The target is a phosphatidylethanolamine-binding protein from Ecdysozoa.

Target sequence: MTGLWFFAIIFCVNNFVPVQLEKTLEDHFLKHEVVPDVLSTAPAEYLYVNYRSGAVVNTGNELTPTLVKDIPHVWWDSADHQKLYTVAFVDPDAPSRISPSSRAFLHWLVGNVPGNNVMLGDVIAEYIGSGPGEGSGLHRYVFLVYEQPSELVFMETRVNNTSTENRASFSISAFAEKYDLTLVAGNFYQAAYDDYVPILHEQLGLS

Starting nanobody, numbered sequentially along the chain: QVQLVESGGGLVQPGRSLRLSCAASGYIPSISAMAWYRQAPGKQRELVASILSSGLARYADSVKGRFTISRDNGKNTVYLQMNSLKPEDTAVYYCNVQNPQYWGQGTQVTVSS

Structure prediction before any mutation:
């Protein structure tokens, strides 16, 4: 008689988790291999990143260099104005995802950020938008926020938005270890070459 | 505009001390670090020490325990006390403000036996 079978079916149905709960921030970081290519673990929170162009970063969506040319507004829910943060923005796919011999390229780095007031921080590398080379395919562009243990003295040579000096082969994980930083939030988009890239390359003295 | 003027360099024997000074003219934002860099012949310029307006300081490994950076915010001046000098400390020493970046003209330090 199938009585035991009915009890087993009833118990199984009551414990199902909706499929939507399986698509977490971690799932996106794993799917796009940001873990492990950039990070050993995924961030616990979304970093909200909105551009003046109207572009919104959403865990691997494709944006264009034109849409992301200007510094974005960033924020995260747990930001505490009594704490200090480091904001980083890197491209692990330099010169390409297939052959990332210069992993990673540093696009923005700001330390001693009080809460989410990034404009009040100590700029180590000035923001430059996406500049993926023609024919290099999609690059991942990764935003990260770390909590600092305290106010920090950064020993890195400062880089402005007209220079690529010290931007190549940057390790965000080594930087975080050096300063005892704790990962809080992150997000990323993908971009390939567009007509803005030659303008950025000229700004950087590459043409 | 900020102008930076270094002083206190010279020729000294190994094991001796020097004190460098850097006077800044103009406004330095409170979040801006002041720093000392050095450049030896044929080498890249390297950061030696940096100090915040709070007095928090950090040093390159090669100078830890021998060099002390200090800052007088009222005089807009940064100092580098260099003790137990070694021949490898021979360089031009540059004063720096970071954000916006300003550089002094440099002062020569020569440590020779």
């Amino acid at each position: 008689m199938t009585g035991l079978w009915f009890f087993a079916i009833i118990f199984c149905v009551n414990n199902f988790v909706p499929v939507q709960l399986e698509k977490t921030l971690e799932d996106h970081f794993l799917k796009h291999e940001v873990v492990p290519d950039v990070l050993s673990t995924a961030p616990a929170e979304y970093l909200y990143v909105n551009y003046r162009s109207g572009a919104v970063v959403n865990t691997g969506n494709e944006l264009t260099p034109t849409l992301v040319k200007d510094i974005p507004h960033v924020w995260w829910d747990s930001a505490d104005h009594q704490k200090l943060y480091t904001v980083a923005f890197v491209d692990p796919d330099a010169p390409s995802r297939i052959s990332p011999s210069s992993r990673a390229f540093l696009h923005w780095l700001v330390g001693n950020v009080p809460g989410n007031n990034v404009m009040l921080g100590d700029v180590i590398a000035e923001y430059i938008g996406s500049g993926p080379g023609e024919g290099s395919g999609l690059h991942r562009y990764v935003f990260l926020v770390y909590e600092q243990p305290s106010e920090l003295v950064f020993m890195e040579t400062r880089v402005n938005n007209t220079s690529t000096e010290n931007r190549a082969s940057f390790s965000i994980s080594a930087f975080a270890e050096k300063y005892d930083l704790t990962l809080v939030a992150g997000n990323f988009y993908q971009a390939a070459y567009d007509d803005y890239v030659p303008i950025l390359h000229e700004q950087l003295g590459l043409s | 505009q900020v102008q930076l003027v270094e002083s206190g360099g010279g020729l000294v024997q190994p094991g001796r001390s020097l004190r460098l000074s850097c006077a800044a003219s103009g406004y330095i934002p409170s979040i801006s670090a002041m720093a000392w860099y050095r450049q030896a012949p044929g080498k890249q310029r390297e950061l030696v020490a940096s100090i915040l307006s709070s007095g928090l300081a950090r040093y390159a490994d090669s100078v830890k325990g021998r060099f002390t950076i200090s800052r007088d915010n009222g005089k807009n001046t940064v100092y580098l006390q260099m003790n137990s000098l070694k021949p490898e400390d021979t360089a031009v020493y540059y004063c720096n403000v970071q954000n916006p970046q300003y550089w002094g003209q440099g002062t020569q330090v020569t440590v020779s036996s």

All structures and binding outcomes here are computational predictions, and none has been measured in an assay.

## Variant 1

Predicted binding after L56K+N99S is far worse than that of the starting design, which remains the current lead. Binder L56, in CDR2, packs against target loop residues E151, L152 and V153, while N99, in CDR3, hydrogen-bonds to target D122 and the V123 backbone. The variant has no reliable pose. Lysine may suit the partly nonpolar loop poorly, and serine may be too short to replace asparagine.

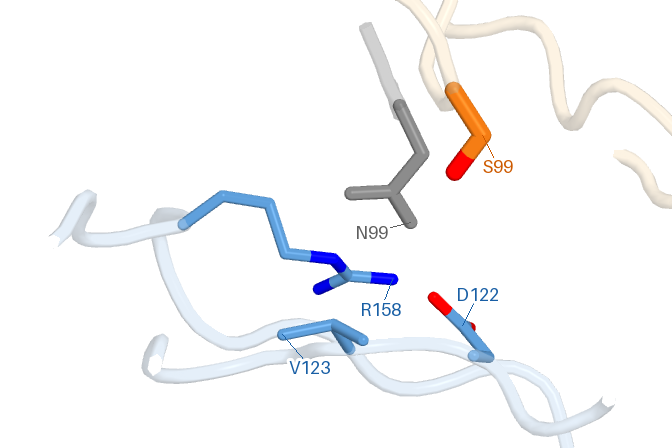
N99S near target D122, V123 and R158, overlaid on the lead's pose, with the old side chain gray, the new one orange and target residues blue. Dashes in these pictures mark polar contacts in a single prediction; a bond that most other predictions lack is treated as absent in the text.

## Variant 2

L56V+R58V gives a large predicted loss of affinity. In the lead, CDR2 residue R58 lies against target V153, M155 and Y179, extending the patch covered by L56. No placement of the variant is trustworthy, plausibly because the shorter valines cannot cover this surface.

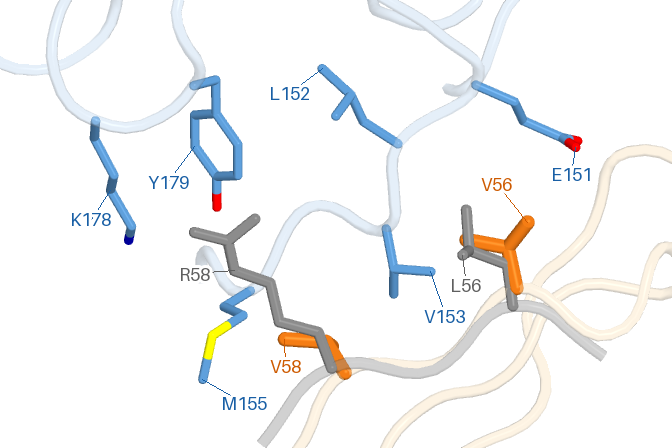
L56V+R58V with target E151, L152, V153, M155 and Y179.

## Variant 3

Applied to the current lead, L52H+S54K is predicted to disfavor binding strongly. In CDR2, L52 packs against target E151 and V153, and S54 hydrogen-bonds to E151. Although lysine could in principle pair with that glutamate, no dependable complex emerges. Added bulk or the loss of leucine's nonpolar surface may be responsible.

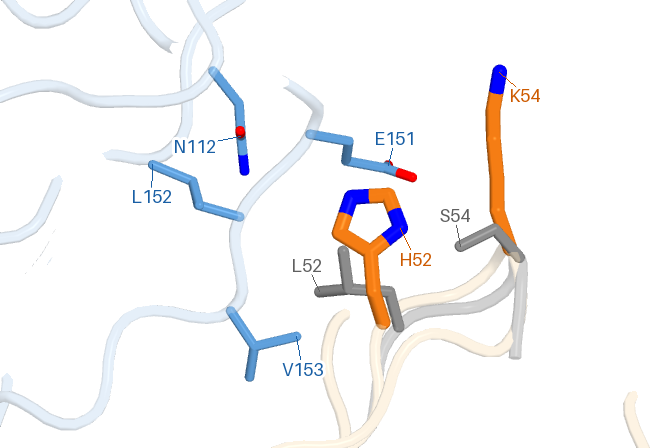
L52H+S54K near target E151, L152 and V153, overlaid on the lead's pose.

## Variant 4

Under L52G+L56W, computed affinity falls sharply. Both binder leucines rest against target E151 and V153 in the lead, and the variant's position is uncertain. Glycine probably leaves a gap that a rigid indole at the other site cannot fill.

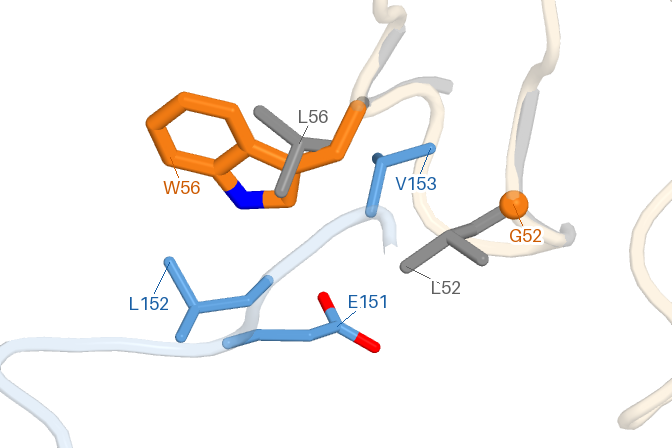
L52G+L56W near target E151, L152 and V153, overlaid on the lead's pose.

## Variant 5

Modelled binding after S54R+L56V is much weaker than that of the current lead. The substitutions remove the hydroxyl that bonds to target E151 and shorten the side chain touching L152 and V153, leaving no credible pose. L56V also appears in variant 2, but always with a partner, so its own cost is unknown.

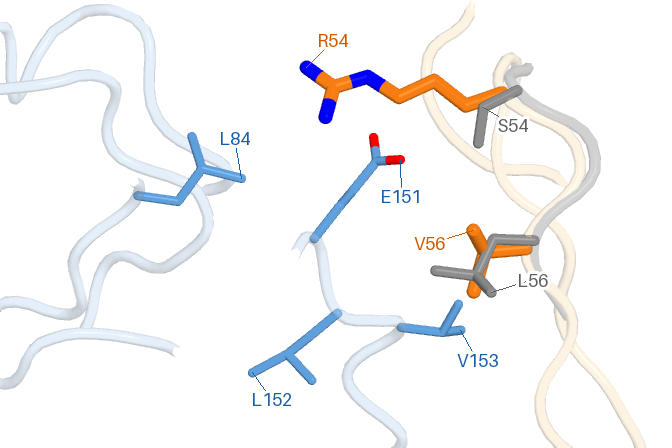
S54R+L56V near target E151, L152 and V153, overlaid on the lead's pose.

## Variant 6

A57Y+R58I yields a large drop in predicted affinity. CDR2 residue A57 only grazes target V153, whereas R58 reaches across V153, M155 and Y179. The variant cannot be placed reliably. Tyrosine may crowd the edge of the interface, or isoleucine may lack arginine's reach.

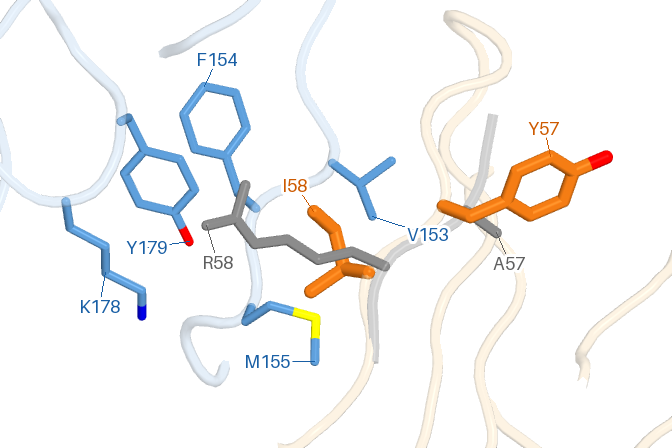
A57Y+R58I near target V153, M155 and Y179, overlaid on the lead's pose.

## Variant 7

In the current lead, I31F+L52K is expected to impair binding severely. CDR1 residue I31 makes marginal contact with target L120 and G121, and L52 packs beside E151 and V153. The resulting pose is unreliable. A charge next to V153 is a possible cause, although phenylalanine's effect cannot be separated from it.

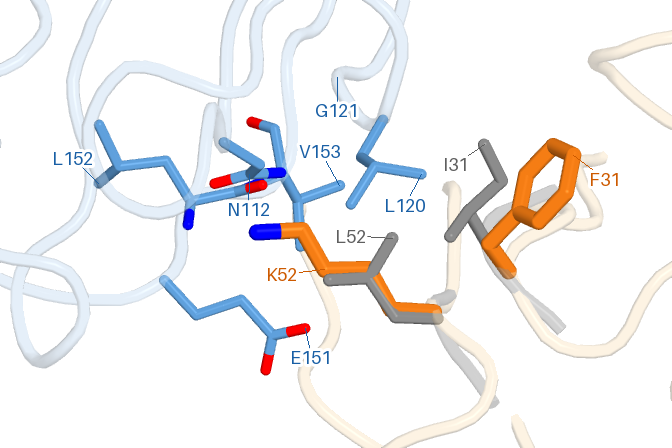
I31F+L52K near target L120, G121, E151 and V153, overlaid on the lead's pose.

## Variant 8

With S50L+S54K, predicted affinity moves steeply downward. Binder S50, in CDR2, skims target V153 and M155. Leucine would seem to suit these nonpolar neighbors, yet no convincing complex forms. Space may be limited there, or the cost may come from lysine displacing the S54 hydrogen bond to target E151.

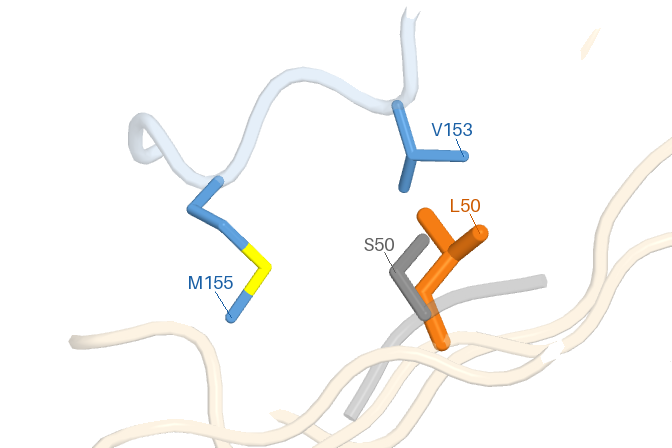
S50L with target V153 and M155.

## Variant 9

Computed binding after R58L+N99R is far poorer than that of the current lead. The substitutions alter both the packing on target V153, M155 and Y179 and the hydrogen bonding to D122 and V123. No pose is well supported. Arginine at binder position 99 might pair with D122, but it could also be repelled by nearby target R158.

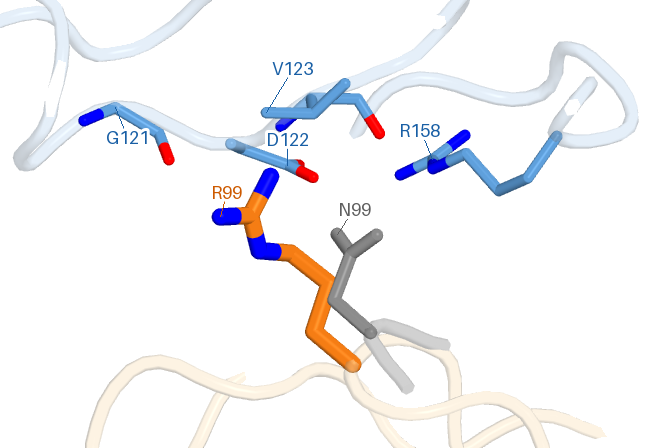
N99R near target D122, V123 and R158, overlaid on the lead's pose.

## Variant 10

S50N+Y59D brings a large predicted affinity loss, with no settled binding mode. In the lead, S50 only brushes target V153 and M155, and CDR2 residue Y59 only brushes M155. Such faint contacts do not explain the size of the effect.

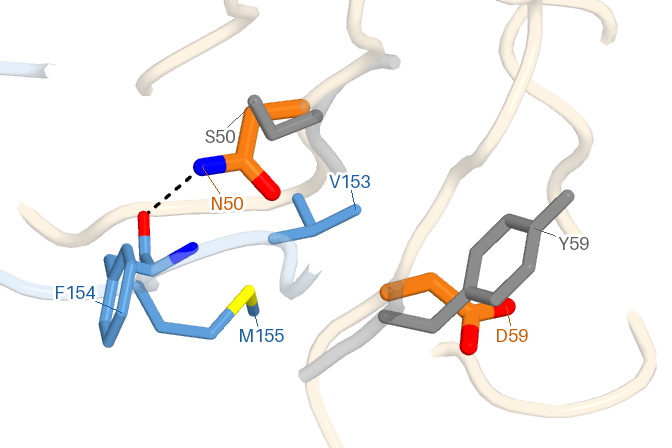
S50N+Y59D with target V153, F154 and M155.

## Variant 11

Introduced into the current lead, L56F+A57T strongly disfavors modelled binding. L56 fits against target E151, L152 and V153, with A57 at the fringe of V153, but the variant's placement is doubtful. Phenylalanine preserves nonpolar character, so side-chain shape or the added branching at position 57 may matter.

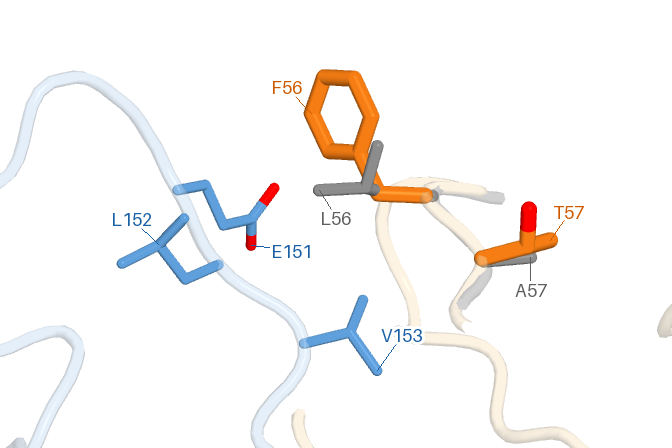
L56F+A57T near target E151, L152 and V153, overlaid on the lead's pose.

## Variant 12

Under R58V+Q98E, expected affinity declines sharply. CDR3 residue Q98 packs against and hydrogen-bonds to target R158, so glutamate could conceivably form a salt bridge. No reliable pose supports this, and any benefit may be masked by the loss of R58 packing on target V153, M155 and Y179.

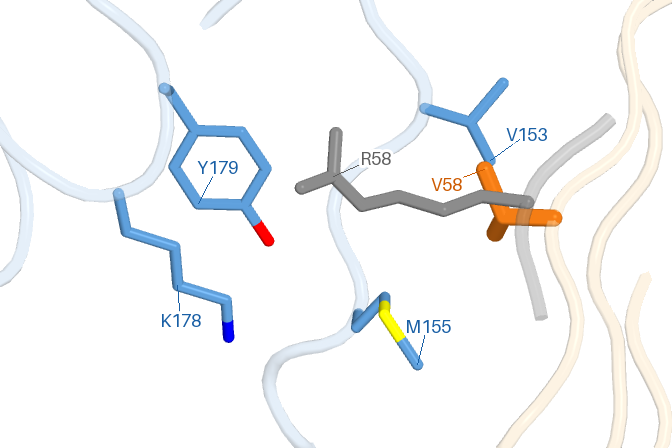
R58V with target V153, M155 and Y179.

## Variant 13

Predicted binding after L52N+R58Y is far below that of the current lead. Both original residues contact target V153, and the variant lacks a dependable orientation. Asparagine offers less nonpolar surface than leucine, and tyrosine may not follow the target as a flexible arginine can.

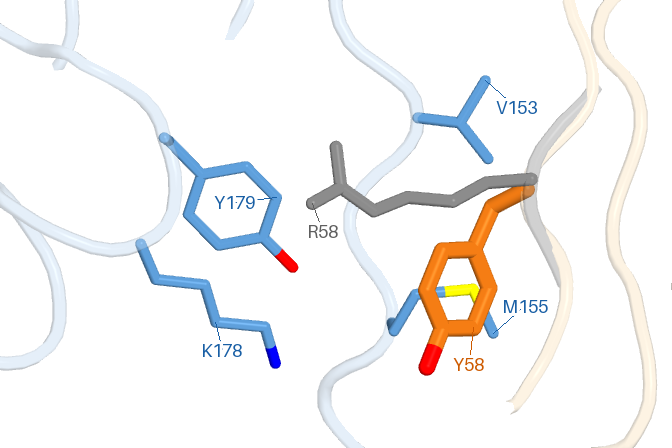
R58Y near target V153, M155 and Y179, overlaid on the lead's pose.

## Variant 14

S54G+N99H gives a predicted affinity gain and becomes the current lead. Glycine gives up the hydrogen bond to target E151 and makes no persistent contact. Where N99 bonded to target D122 and the V123 backbone, H99 packs against V123 and E126 and hydrogen-bonds to E126. An imidazole offers both a flat packing face and a hydrogen-bond donor, which plausibly explains the gain, although it is not tested alone.

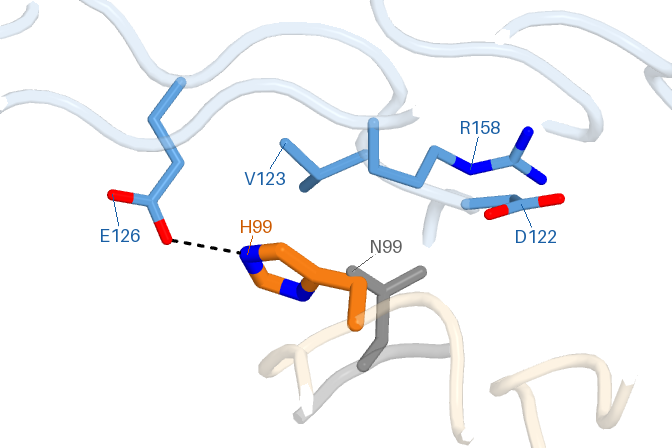
N99H with target D122, V123, E126 and R158.

## Variant 15

Applied to the current lead, I31Y+Y59M favors predicted binding, and both substitutions are carried forward. I31 only skirted target L120, G121 and D122, whereas Y31 packs against the helical residue L120. M59, like the tyrosine before it, makes only faint contact with target M155. Elsewhere, binder R58 loses its packing on target Y179, and binder Q101 loses its packing and backbone hydrogen bond at target R158. The new aromatic contact may outweigh these losses, but a contribution from M59 cannot be excluded.

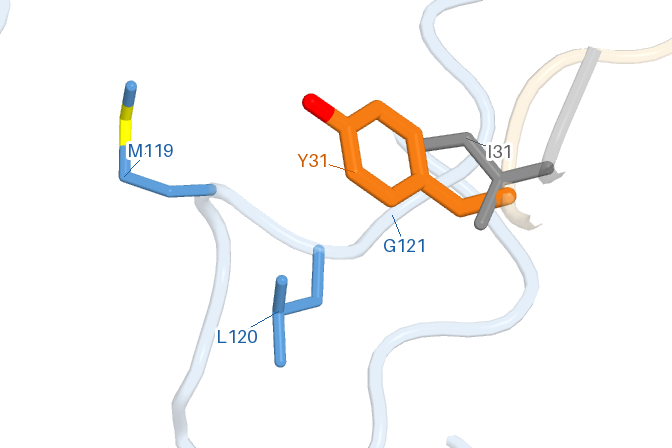
I31Y with target M119, L120 and G121.

## Variant 16

Under Y31Q+G54S, computed affinity moves upward, and this variant takes over as the current lead. Q31 keeps the packing on target L120, extends it to G121 and hydrogen-bonds to the M119 backbone. Its slender chain and terminal amide appear suited to this mix of nonpolar surface and exposed backbone. The restored S54 again bonds to target E151, and binder L56 regains packing on L152. Either substitution, or both, may account for the gain.

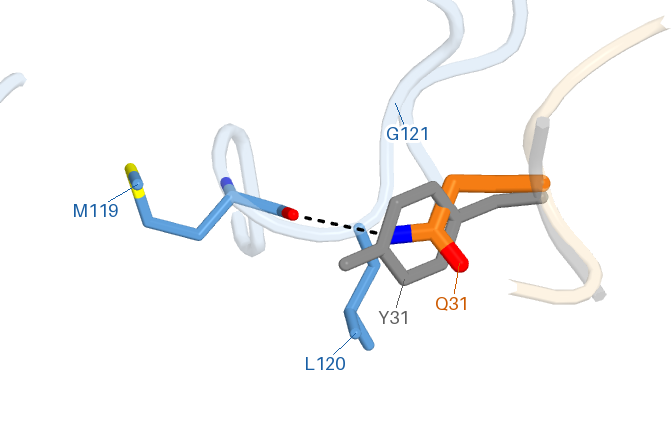
Y31Q with target M119, L120 and G121.

## Variant 17

Modelled binding after L52D+S54N is far worse than that of the current lead, which is retained. The binder adopts a different pose. D52 packs against and hydrogen-bonds to target S150 in place of leucine's contacts with E151 and V153. N54 loses the bond to E151 and only grazes target P149 and S150. Repulsion between aspartate and E151, together with lost nonpolar packing, may drive the shift.

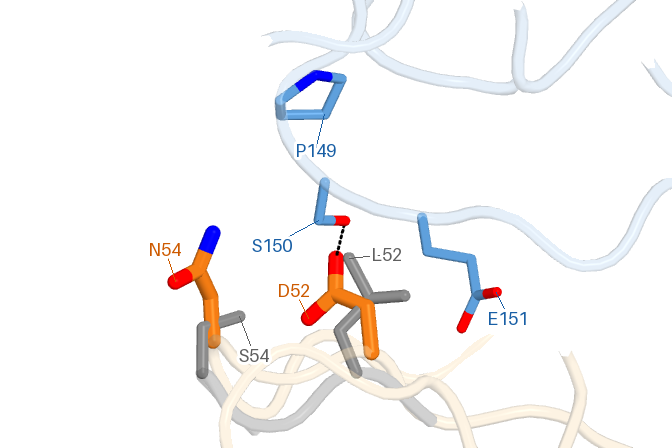
L52D+S54N with target P149, S150 and E151, with the lead overlaid on the variant's pose.

## Best design and target preferences

The best design is variant 16, which carries I31Q+Y59M+N99H relative to the start. It is predicted to bind far better than the starting nanobody, and its interface is modelled with confidence.

Final sequence: QVQLVESGGGLVQPGRSLRLSCAASGYIPSQSAMAWYRQAPGKQRELVASILSSGLARMADSVKGRFTISRDNGKNTVYLQMNSLKPEDTAVYYCNVQHPQYWGQGTQVTVSS

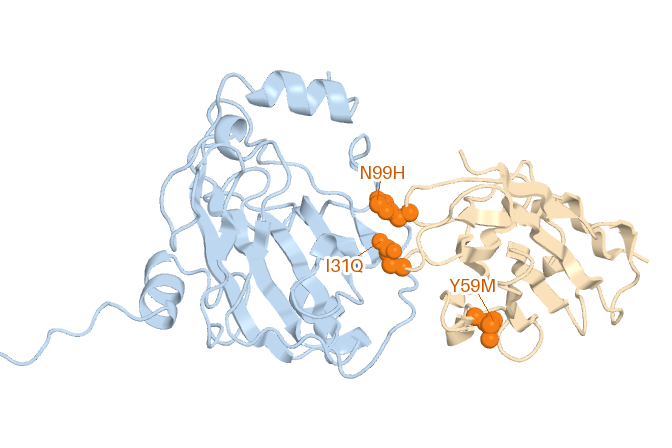
The whole final complex, with the target pale blue, the binder pale orange and side chains that differ from the start as orange spheres.

The predictions favor close packing on the target loop from E151 to M155. Binder L52 and L56 cover E151 and V153, with L56 also reaching L152. The long R58 side chain spans V153 and M155, and framework L47 adds to the packing on M155. Position 54 appears to prefer a small residue: serine bonds to E151, and glycine is tolerated.

Beyond this loop, the predictions favor side chains that both pack and hydrogen-bond: glutamine at binder position 31 for target M119 to G121, and histidine at 99 for target V123 and E126. Binder Q98 and Q101 rest against target R158. Methionine is accepted at position 59, with no clear role at the interface.

Every variant replacing binder L52, L56 or R58 is predicted to be far worse, even when the replacement is nonpolar. The same holds for those with lysine, arginine or asparagine at 54, or larger residues at 50 or 57. Because all substitutions come in pairs, individual effects remain inferred, but the predictions favor avoiding such changes to CDR2 and refining the CDR1 and CDR3 contacts around it.